The surface this binder covered was a short stretch of two helices and the loop between them, largely hydrophobic but with acidic side chains at one end. It belonged to a pyridoxamine 5'-phosphate oxidase N-terminal domain-containing protein from Atribacterota.

Target sequence: MENSSVISVVQKLMQTQNLAVLGTSNGDTPHCSIVNFSATDDLHSIVFATYRDTRKYANLKNNRRVSLLVDNRSNQENDHHQAVAITVFGNARELAFEEKAPFLLHHLIKHPSLVEFTDSPNCALILVEVEKYYVVQQFKIVTELYPTPLDKQ

Starting minibinder, 94 residues: HNLSPYDRELFRIARGVAKRLKSDLQREIAEGKDEKEAVEEKKRILRKILNIHYKNLENEDAKKVIKEFMEILKKVKTFEEMIKILEALEEYLQ

Predicted structure:
Amino acid sequence: MENSSVISVVQKLMQTQNLAVLGTSNGDTPHCSIVNFSATDDLHSIVFATYRDTRKYANLKNNRRVSLLVDNRSNQENDHHQAVAITVFGNARELAFEEKAPFLLHHLIKHPSLVEFTDSPNCALILVEVEKYYVVQQFKIVTELYPTPLDKQ
Amino acid sequence: HNLSPYDRELFRIARGVAKRLKSDLQREIAEGKDEKEAVEEKKRILRKILNIHYKNLENEDAKKVIKEFMEILKKVKTFEEMIKILEALEEYLQ
């Protein structure tokens, strides 16, 4: 698969799906939770919001390495032929006040009903700096997409 | 209007919000959702998002116009009025 074709697959899935499974860890103990997410058009970044008094927030504060799983499965028979699943690998950090607005507002295009949630003082806006997308199509076609090419990392 | 690159990006984002809210509202109208409930929900969402834009825009004329939209929004009560303000906002933000 050509790189531009893979980029389009990733962009479409990240634009159309609303929820991701977030993977964090406490030492060797993995944790999964569901987040509302948005991806930047260049695929370098993913944003989600969370309350600070959550396990996912505590975990990512102590270990920035996170993953996200996004897929379009319908839980129907045709998933074997049409399903796309993407595992995102990256490093999470909380957005600082001075850089927050464009990311927050972009997130709210996708999730306008979350404006009150993100306005809460207990809400942290988390930026995932994406290392790679691990793309699986039709349960067997595997592609890795690096937003920053390996020779520039 | 000579907007900074930063303000131009904020305009693009705000236009996206207006388009999304209009699309959502048009669907809710077709589904027969209660007018007061749907309109009040969209007003609440849009007012908060416009306030974020107001606080972050650098251009003073743009801030003034966004503030005017927020004041007009307070008076919106019907589907038709809500669609009209969203369309006016999209047009301004082009």
């Amino acid at each position: 698969m050509e790189n531009s074709s893979v980029i389009s697959v990733v962009q479409k899935l990240m634009q159309t799906q609303n929820l991701a499974v977030l993977g964090t860890s406490n030492g060797d103990t993995p944790h999964c939770s569901i987040v509302n997410f948005s991806a930047t058009d260049d695929l370098h970044s993913i944003v989600f919001a969370t309350y600070r008094d959550t396990r996912k927030y505590a975990n990512l504060k102590n270990n920035r390495r996170v993953s996200l799983l996004v897929d379009n499965r319908s839980n129907q028979e045709n998933d074997h032929h049409q399903a796309v699943a993407i595992t995102v690998f990256g490093n999470a950090r909380e957005l600082a006040f001075e850089e927050k607005a464009p990311f927050l507002l972009h997130h709210l295009i996708k999730h306008p009903s979350l404006v009150e949630f993100t306005d809460s003082p207990n809400c942290a806006l988390i930026l995932v700096e994406v290392e790679k997308y691990y793309v699986v199509q039709q349960f067997k076609i595997v592609t890795e997409l690096y937003p920053t090419p390996l020779d520039k990392q | 209007h000579n907007l900074s690159p930063y303000d131009r990006e904020l305009f693009r984002i705000a236009r996206g919000v207006a388009k999304r809210l209009k699309s959502d509202l048009q669907r809710e109208i077709a589904e027969g959702k209660d007018e007061k409930e749907a309109v009040e929900e969209k007003k609440r969402i849009l007012r908060k998002i416009l306030n974020i834009h107001y606080k972050n825009l650098e251009n003073e004329d743009a801030k003034k116009v966004i503030k005017e939209f927020m004041e007009i929004l307070k008076k919106v009560k019907t589907f038709e009025e809500m669609i009209k303000i969203l369309e006016a906002l999209e047009e301004y933000l082009q």

All structures and effects on binding here were computational predictions, not measurements.

Below, residues numbered above 100 are the target's and the rest are the binder's. The binder's first helix laid Tyr6, Ile13, Val17, Arg20 and Leu21 along the target from Pro102 to Pro112. Its second helix contributed Arg44, Ile45, Lys48, Ile49, Ile52, His53 and Asn56, reaching from the acidic Glu116 and Asp119 back to Ala101. Each step was built on and compared with the best design so far, which I'll call the template.

Step 1 put lysine in place of Arg44 and phenylalanine in place of Lys48, a change predicted to impair binding severely. Arg44 had formed a salt bridge with Glu116, while Lys48 lay against Val115 and Glu116 and paired with Asp119. The variant could not be placed reliably on the target. Shortening one cation and removing the other plausibly left the acidic patch poorly matched.

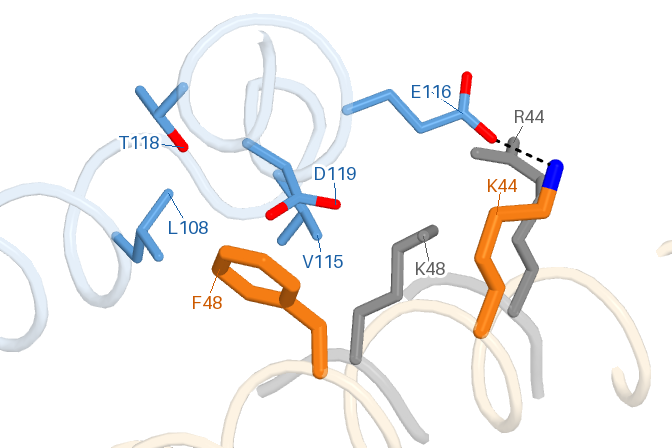
Lysine in place of Arg44 and phenylalanine in place of Lys48 near Val115, Glu116 and Asp119, with old side chains gray, new ones orange and target residues blue. In every panel, a dashed line is a polar contact in that particular model; the text counts only contacts that most of the models share.

Step 2 tried phenylalanine in place of Tyr6 and tyrosine in place of Ile52, and the computed result was a large loss of binding. Tyr6 had rested on Pro102 and Ile52 on Leu105, but no dependable complex emerged for the variant. An aromatic ring at 52 may have crowded the interface, although the loss of the hydroxyl at 6 was not tested separately.

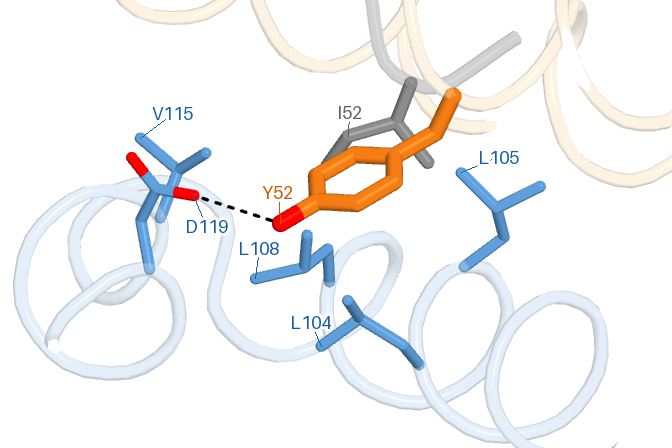
Tyrosine in place of Ile52, with target residues Leu104, Leu105 and Leu108.

With methionine in place of Ile49 and asparagine in place of Ile52, the binder in step 3 was modelled as binding far more loosely. The isoleucines had covered Leu108, Val115 and Leu105, and where their replacements sat was uncertain. A polar amide is costly to bury against leucine, and methionine is longer and more flexible than isoleucine, so either could have hurt.

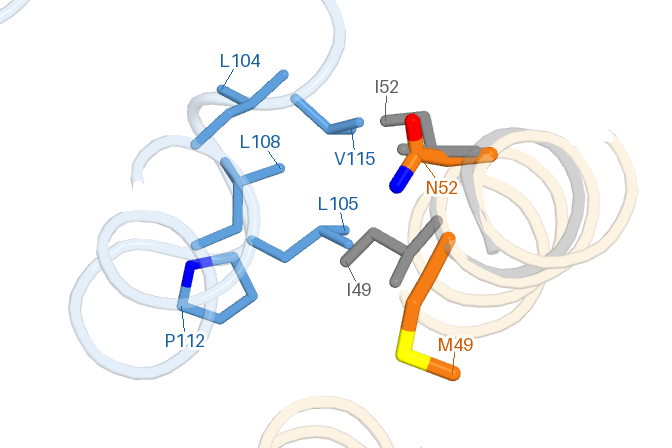
Methionine in place of Ile49 and asparagine in place of Ile52, laid onto the template's pose near Leu105, Leu108 and Val115.

Step 4 combined lysine in place of Val17 with valine in place of Ile45, and this variant was expected to bind much more weakly. Val17 had touched Ile109, and Ile45 had sat against Pro112, Ser113 and Val115. With no trustworthy pose to inspect, I can only suggest that a charge beside Ile109, reduced packing at 45, or both were responsible.

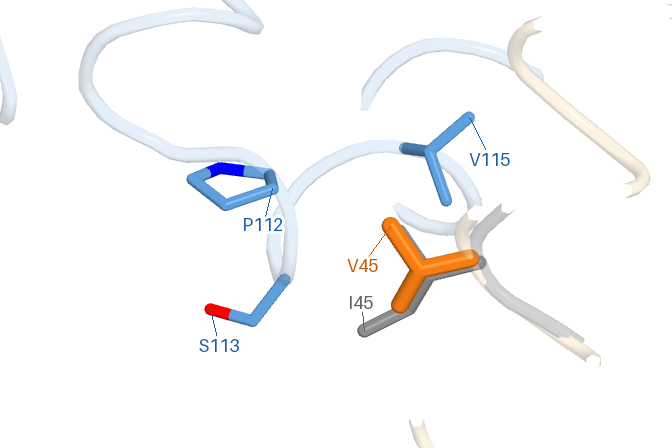
Valine in place of Ile45, laid onto the template's pose beside Pro112, Ser113 and Val115.

In step 5, valine in place of His53 seemed to leave predicted affinity higher. Both side chains met Leu105 from the second helix, but a compact hydrocarbon probably suited that leucine better than a polar imidazole did. On the first helix, Ile13 also picked up a contact with His106. This variant became the template.

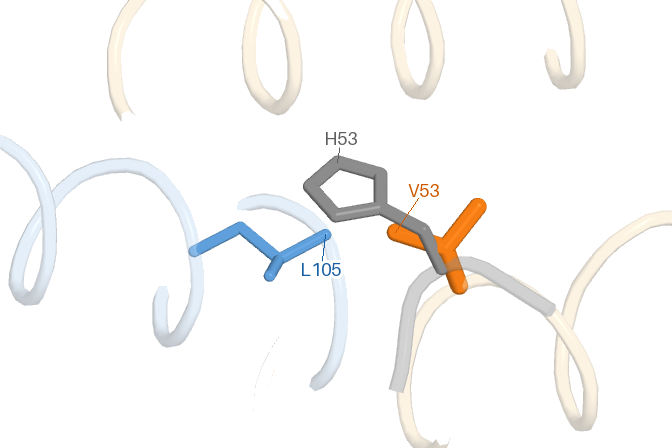
Valine in place of His53, next to the target's Leu105.

Swapped into that template in step 6, phenylalanine in place of Ile45 sharply impaired modelled binding. Ile45 had fitted against Pro112 and Val115, where the target's loop runs into a helix, and the variant found no convincing position. Since this was a lone substitution, a reasonable inference is that the spot had no room for a rigid ring.

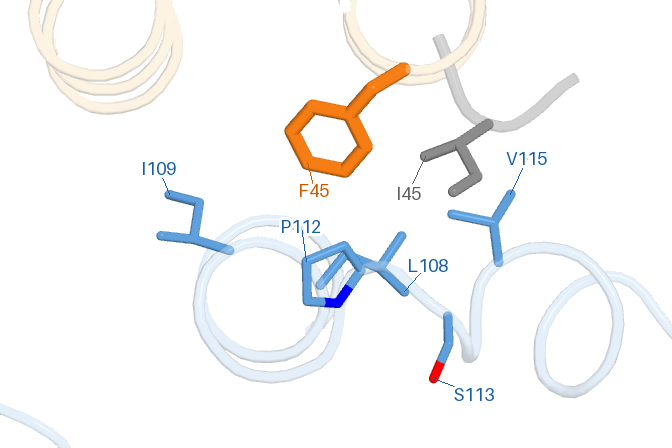
Phenylalanine in place of Ile45, with Leu108, Pro112 and Val115 of the target.

Step 7 examined methionine in place of both Arg20 and Leu21, and the result was a steep fall in predicted binding. Arg20 had donated hydrogen bonds to the backbone of Ile109 and Lys110, and both binder residues had leaned on Pro112. The new arrangement was unresolved. Methionine cannot supply those hydrogen bonds, though the altered shape at 21 may also have mattered.

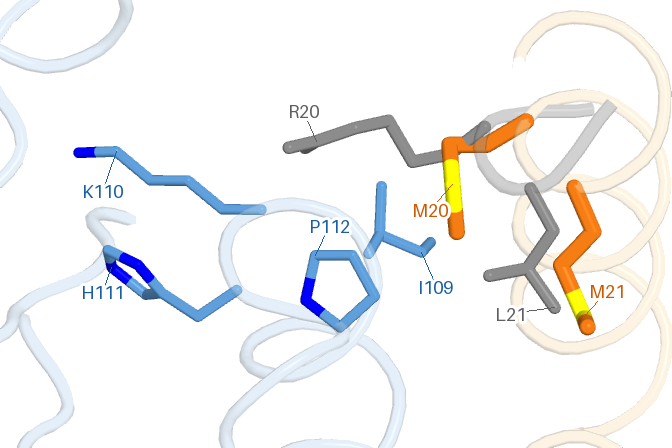
Methionine in place of Arg20 and Leu21, beside target residues Ile109 through Pro112.

Once lysine in place of Arg20 and arginine in place of Ile52 were introduced in step 8, the binder was predicted to hold on far more loosely. No credible pose remained. The pair altered the donor to the Ile109 and Lys110 backbone and put a charge where Ile52 had covered Leu104 and Leu105, so both were plausible causes.

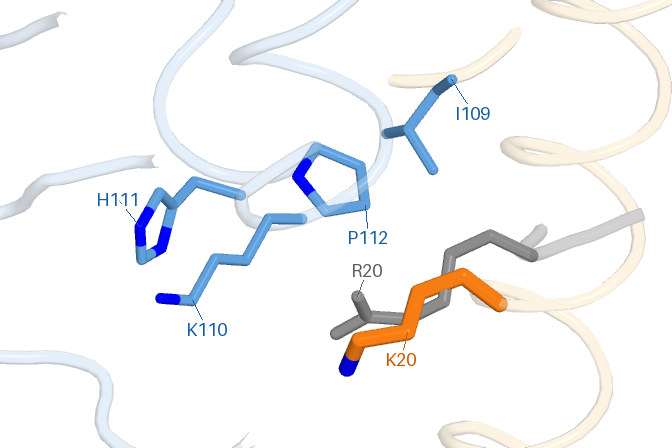
Lysine in place of Arg20, near Ile109, Lys110 and Pro112 of the target.

In step 9, lysine in place of Arg44 was expected to weaken binding. The salt bridge to Glu116 disappeared, the lysine found no lasting partner, and Leu21 lost its contact with Pro112. Positive charge alone was apparently not enough here. The drop was milder than in step 1, hinting that replacing Lys48 had added to the damage there, although the templates differed.

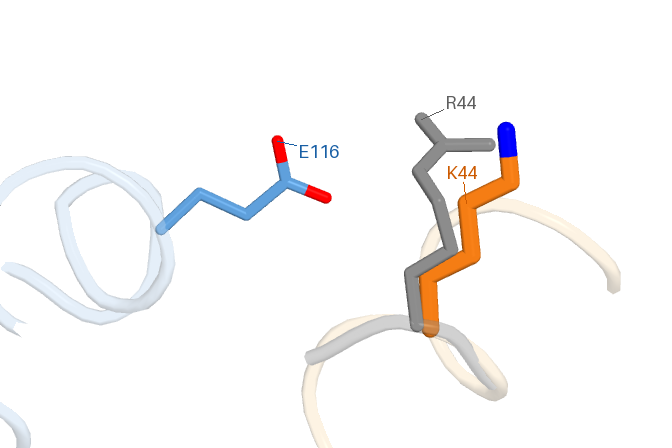
Lysine in place of Arg44, with the target's Glu116.

Step 10, with isoleucine in place of Arg20 and tyrosine in place of Ile45, appeared to leave computed affinity much lower. The variant's placement was too uncertain to read contacts from. Isoleucine could not reproduce the arginine's hydrogen bonds, and tyrosine brought a ring to the position facing Pro112 and Val115, as in step 6. Their shares of the loss could not be separated.

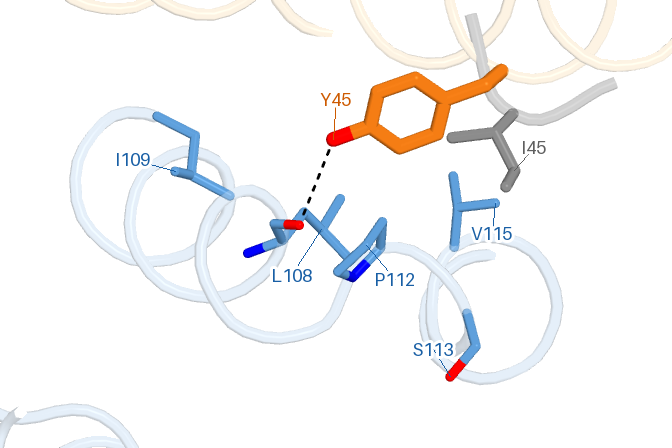
Tyrosine in place of Ile45, near target residues Pro112, Ser113 and Val115.

Made on its own in step 11, lysine in place of Arg20 impaired predicted binding. The lysine still lay against Pro112, but the hydrogen bonds to Ile109 and Lys110 were gone. Backbone carbonyls are exposed at the end of a helix, and arginine's broad guanidinium group could probably span them in a way that a single amine could not.

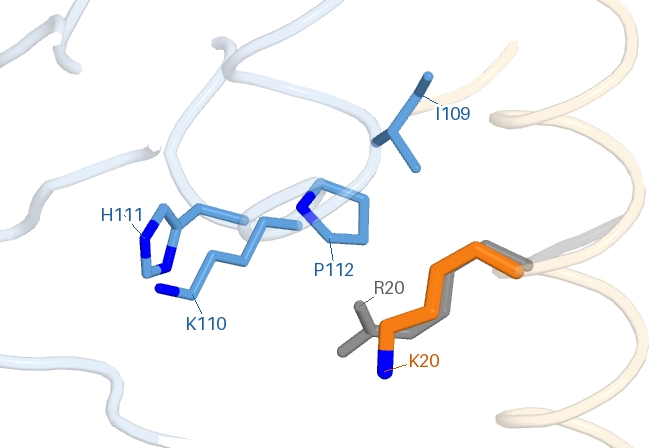
Lysine in place of Arg20, alongside the target's Ile109, Lys110, His111 and Pro112.

Step 12 tested valine in place of Ile49, and the result was a large gain in computed binding. Ile49 had pressed on Leu105 and Leu108, whereas valine only grazed them, and Ile13 also lost its contact with Ile109. Those contacts do not explain the gain. Perhaps removing one carbon relieved crowding and let the second helix settle. Val49 joined Val53 in the template.

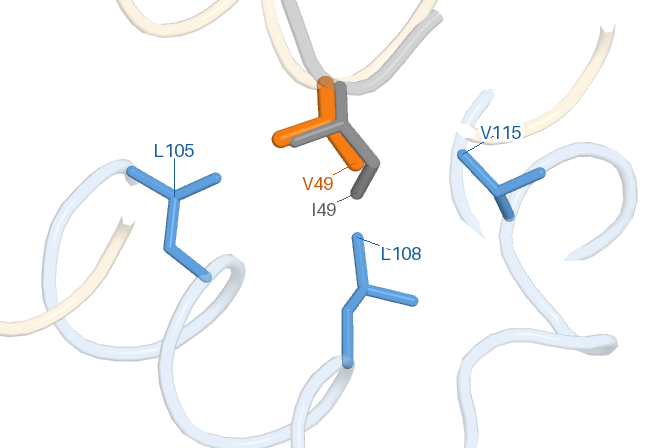
Valine in place of Ile49, with target residues Leu105, Leu108 and Val115.

With serine in place of His1 and leucine in place of Ile13, the binder in step 13 was modelled as binding more tightly. Position 1, in the terminal loop, had no steady contact either way. Leu13 kept the same partners, Pro102, Leu105 and His106, while nearby Val17 gained Leu108. Leucine's different branching may have seated the first helix better, but neither substitution was isolated. Both were carried forward.

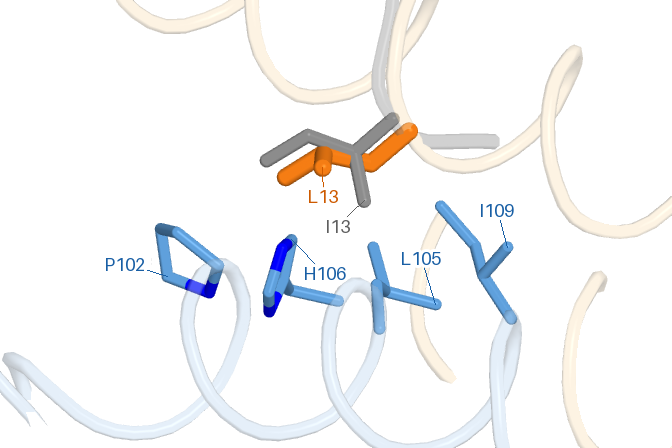
Leucine in place of Ile13, among the target's Pro102, Leu105, His106 and Ile109.

In step 14, the variant with leucine in place of Tyr6 was expected to bind about as tightly as the template. Leucine only brushed Pro102, on which the tyrosine had rested, and Ile52 gained a contact with Ala101. Either the ring contributed little or the changes offset each other. The template kept Tyr6.

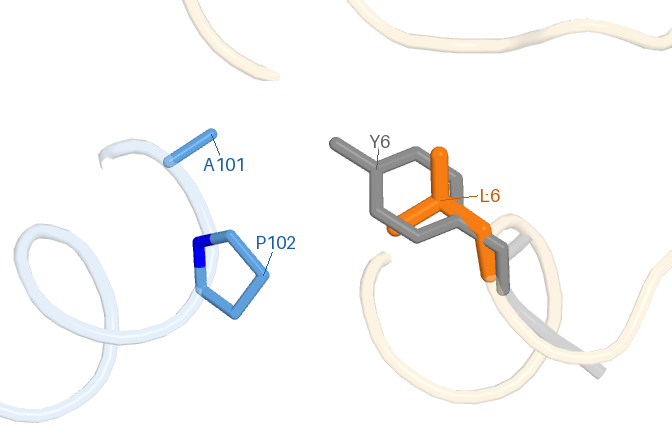
Leucine in place of Tyr6, near Ala101 and Pro102 of the target.

Tyrosine in place of Arg44, in step 15, seemed to leave predicted affinity about where it was. The Glu116 salt bridge gave way to packing against Val115, while Leu21 lost Pro112 and Lys48 no longer lay on Glu116. Read with step 9, this suggested that position 44 could contribute through either a salt bridge or nonpolar contact, and that lysine had managed neither. Arg44 stayed.

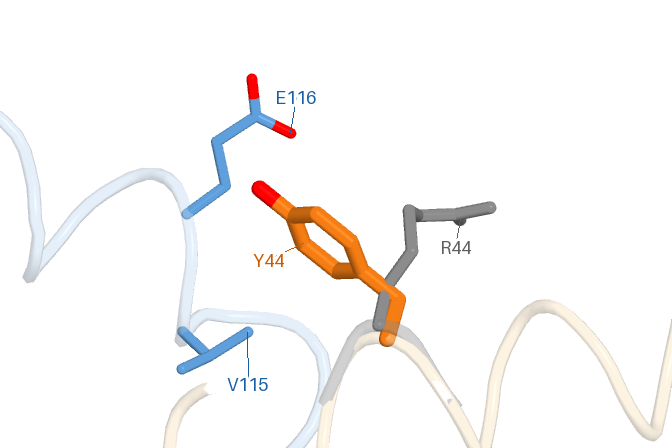
Tyrosine in place of Arg44, beside the target's Val115 and Glu116.

Step 16 swapped in glutamine in place of Gly16 and glycine in place of Arg47, which did not appreciably alter modelled binding. Gln16 settled against Ile109, which the glycine had hardly reached, but Val17 lost Leu108. Position 47 had no consistent target contact before or after. One contact may simply have been traded for another, and neither substitution was kept.

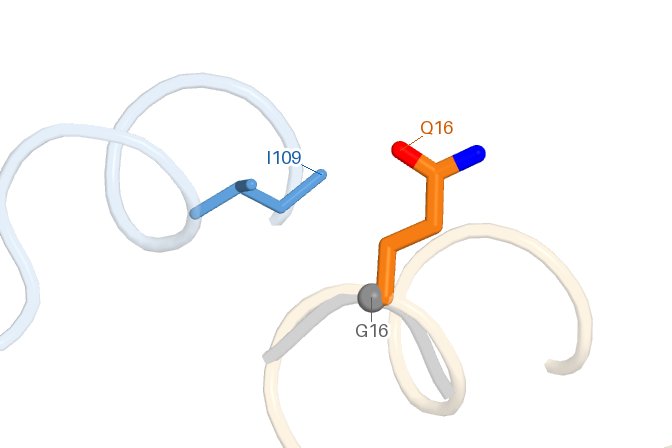
Glutamine in place of Gly16, next to the target's Ile109.

The best design overall came from step 13 and carried Ser1, Leu13, Val49 and Val53. It was predicted to bind far better than the starting design, with a confidently modelled interface.

Its sequence: SNLSPYDRELFRLARGVAKRLKSDLQREIAEGKDEKEAVEEKKRILRKVLNIVYKNLENEDAKKVIKEFMEILKKVKTFEEMIKILEALEEYLQ

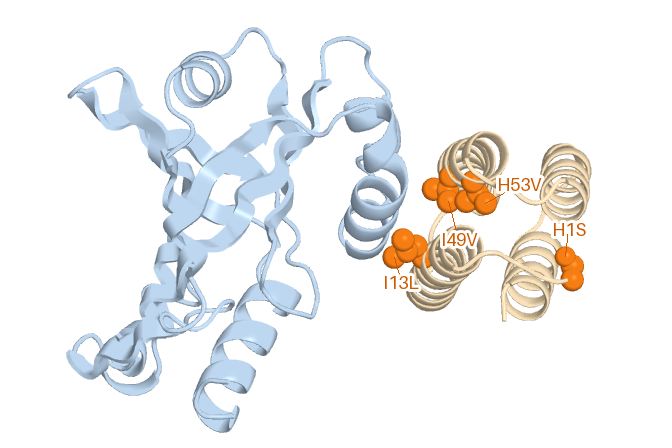
The whole final complex, with the target pale blue, the binder pale orange and the side chains that differ from the start as orange spheres.

For this target, the predictions favored modestly sized aliphatic side chains over the hydrophobic patch. Leu13 and Val17 covered the stretch from Pro102 to Ile109, Leu21 and Ile45 met Pro112, and Ile52 and Val53 covered Leu105. Valine was strongly preferred to isoleucine at 49, despite touching the target less. Around that core, the favored polar residues were arginine at 20 for the backbone of Ile109 and Lys110, lysine at 48 for Asp119, and arginine at 44 for Glu116, although tyrosine did about as well at 44. Positions 6, 16 and 47 tolerated some change.

The clearest things to avoid were phenylalanine at 45 and lysine as a stand-in for Arg20 or Arg44. On the weaker evidence of paired substitutions, the predictions also disfavored nonpolar residues at 20, a charge at 17, aromatic rings at 45 or 48, and aromatic, polar or charged side chains at 52.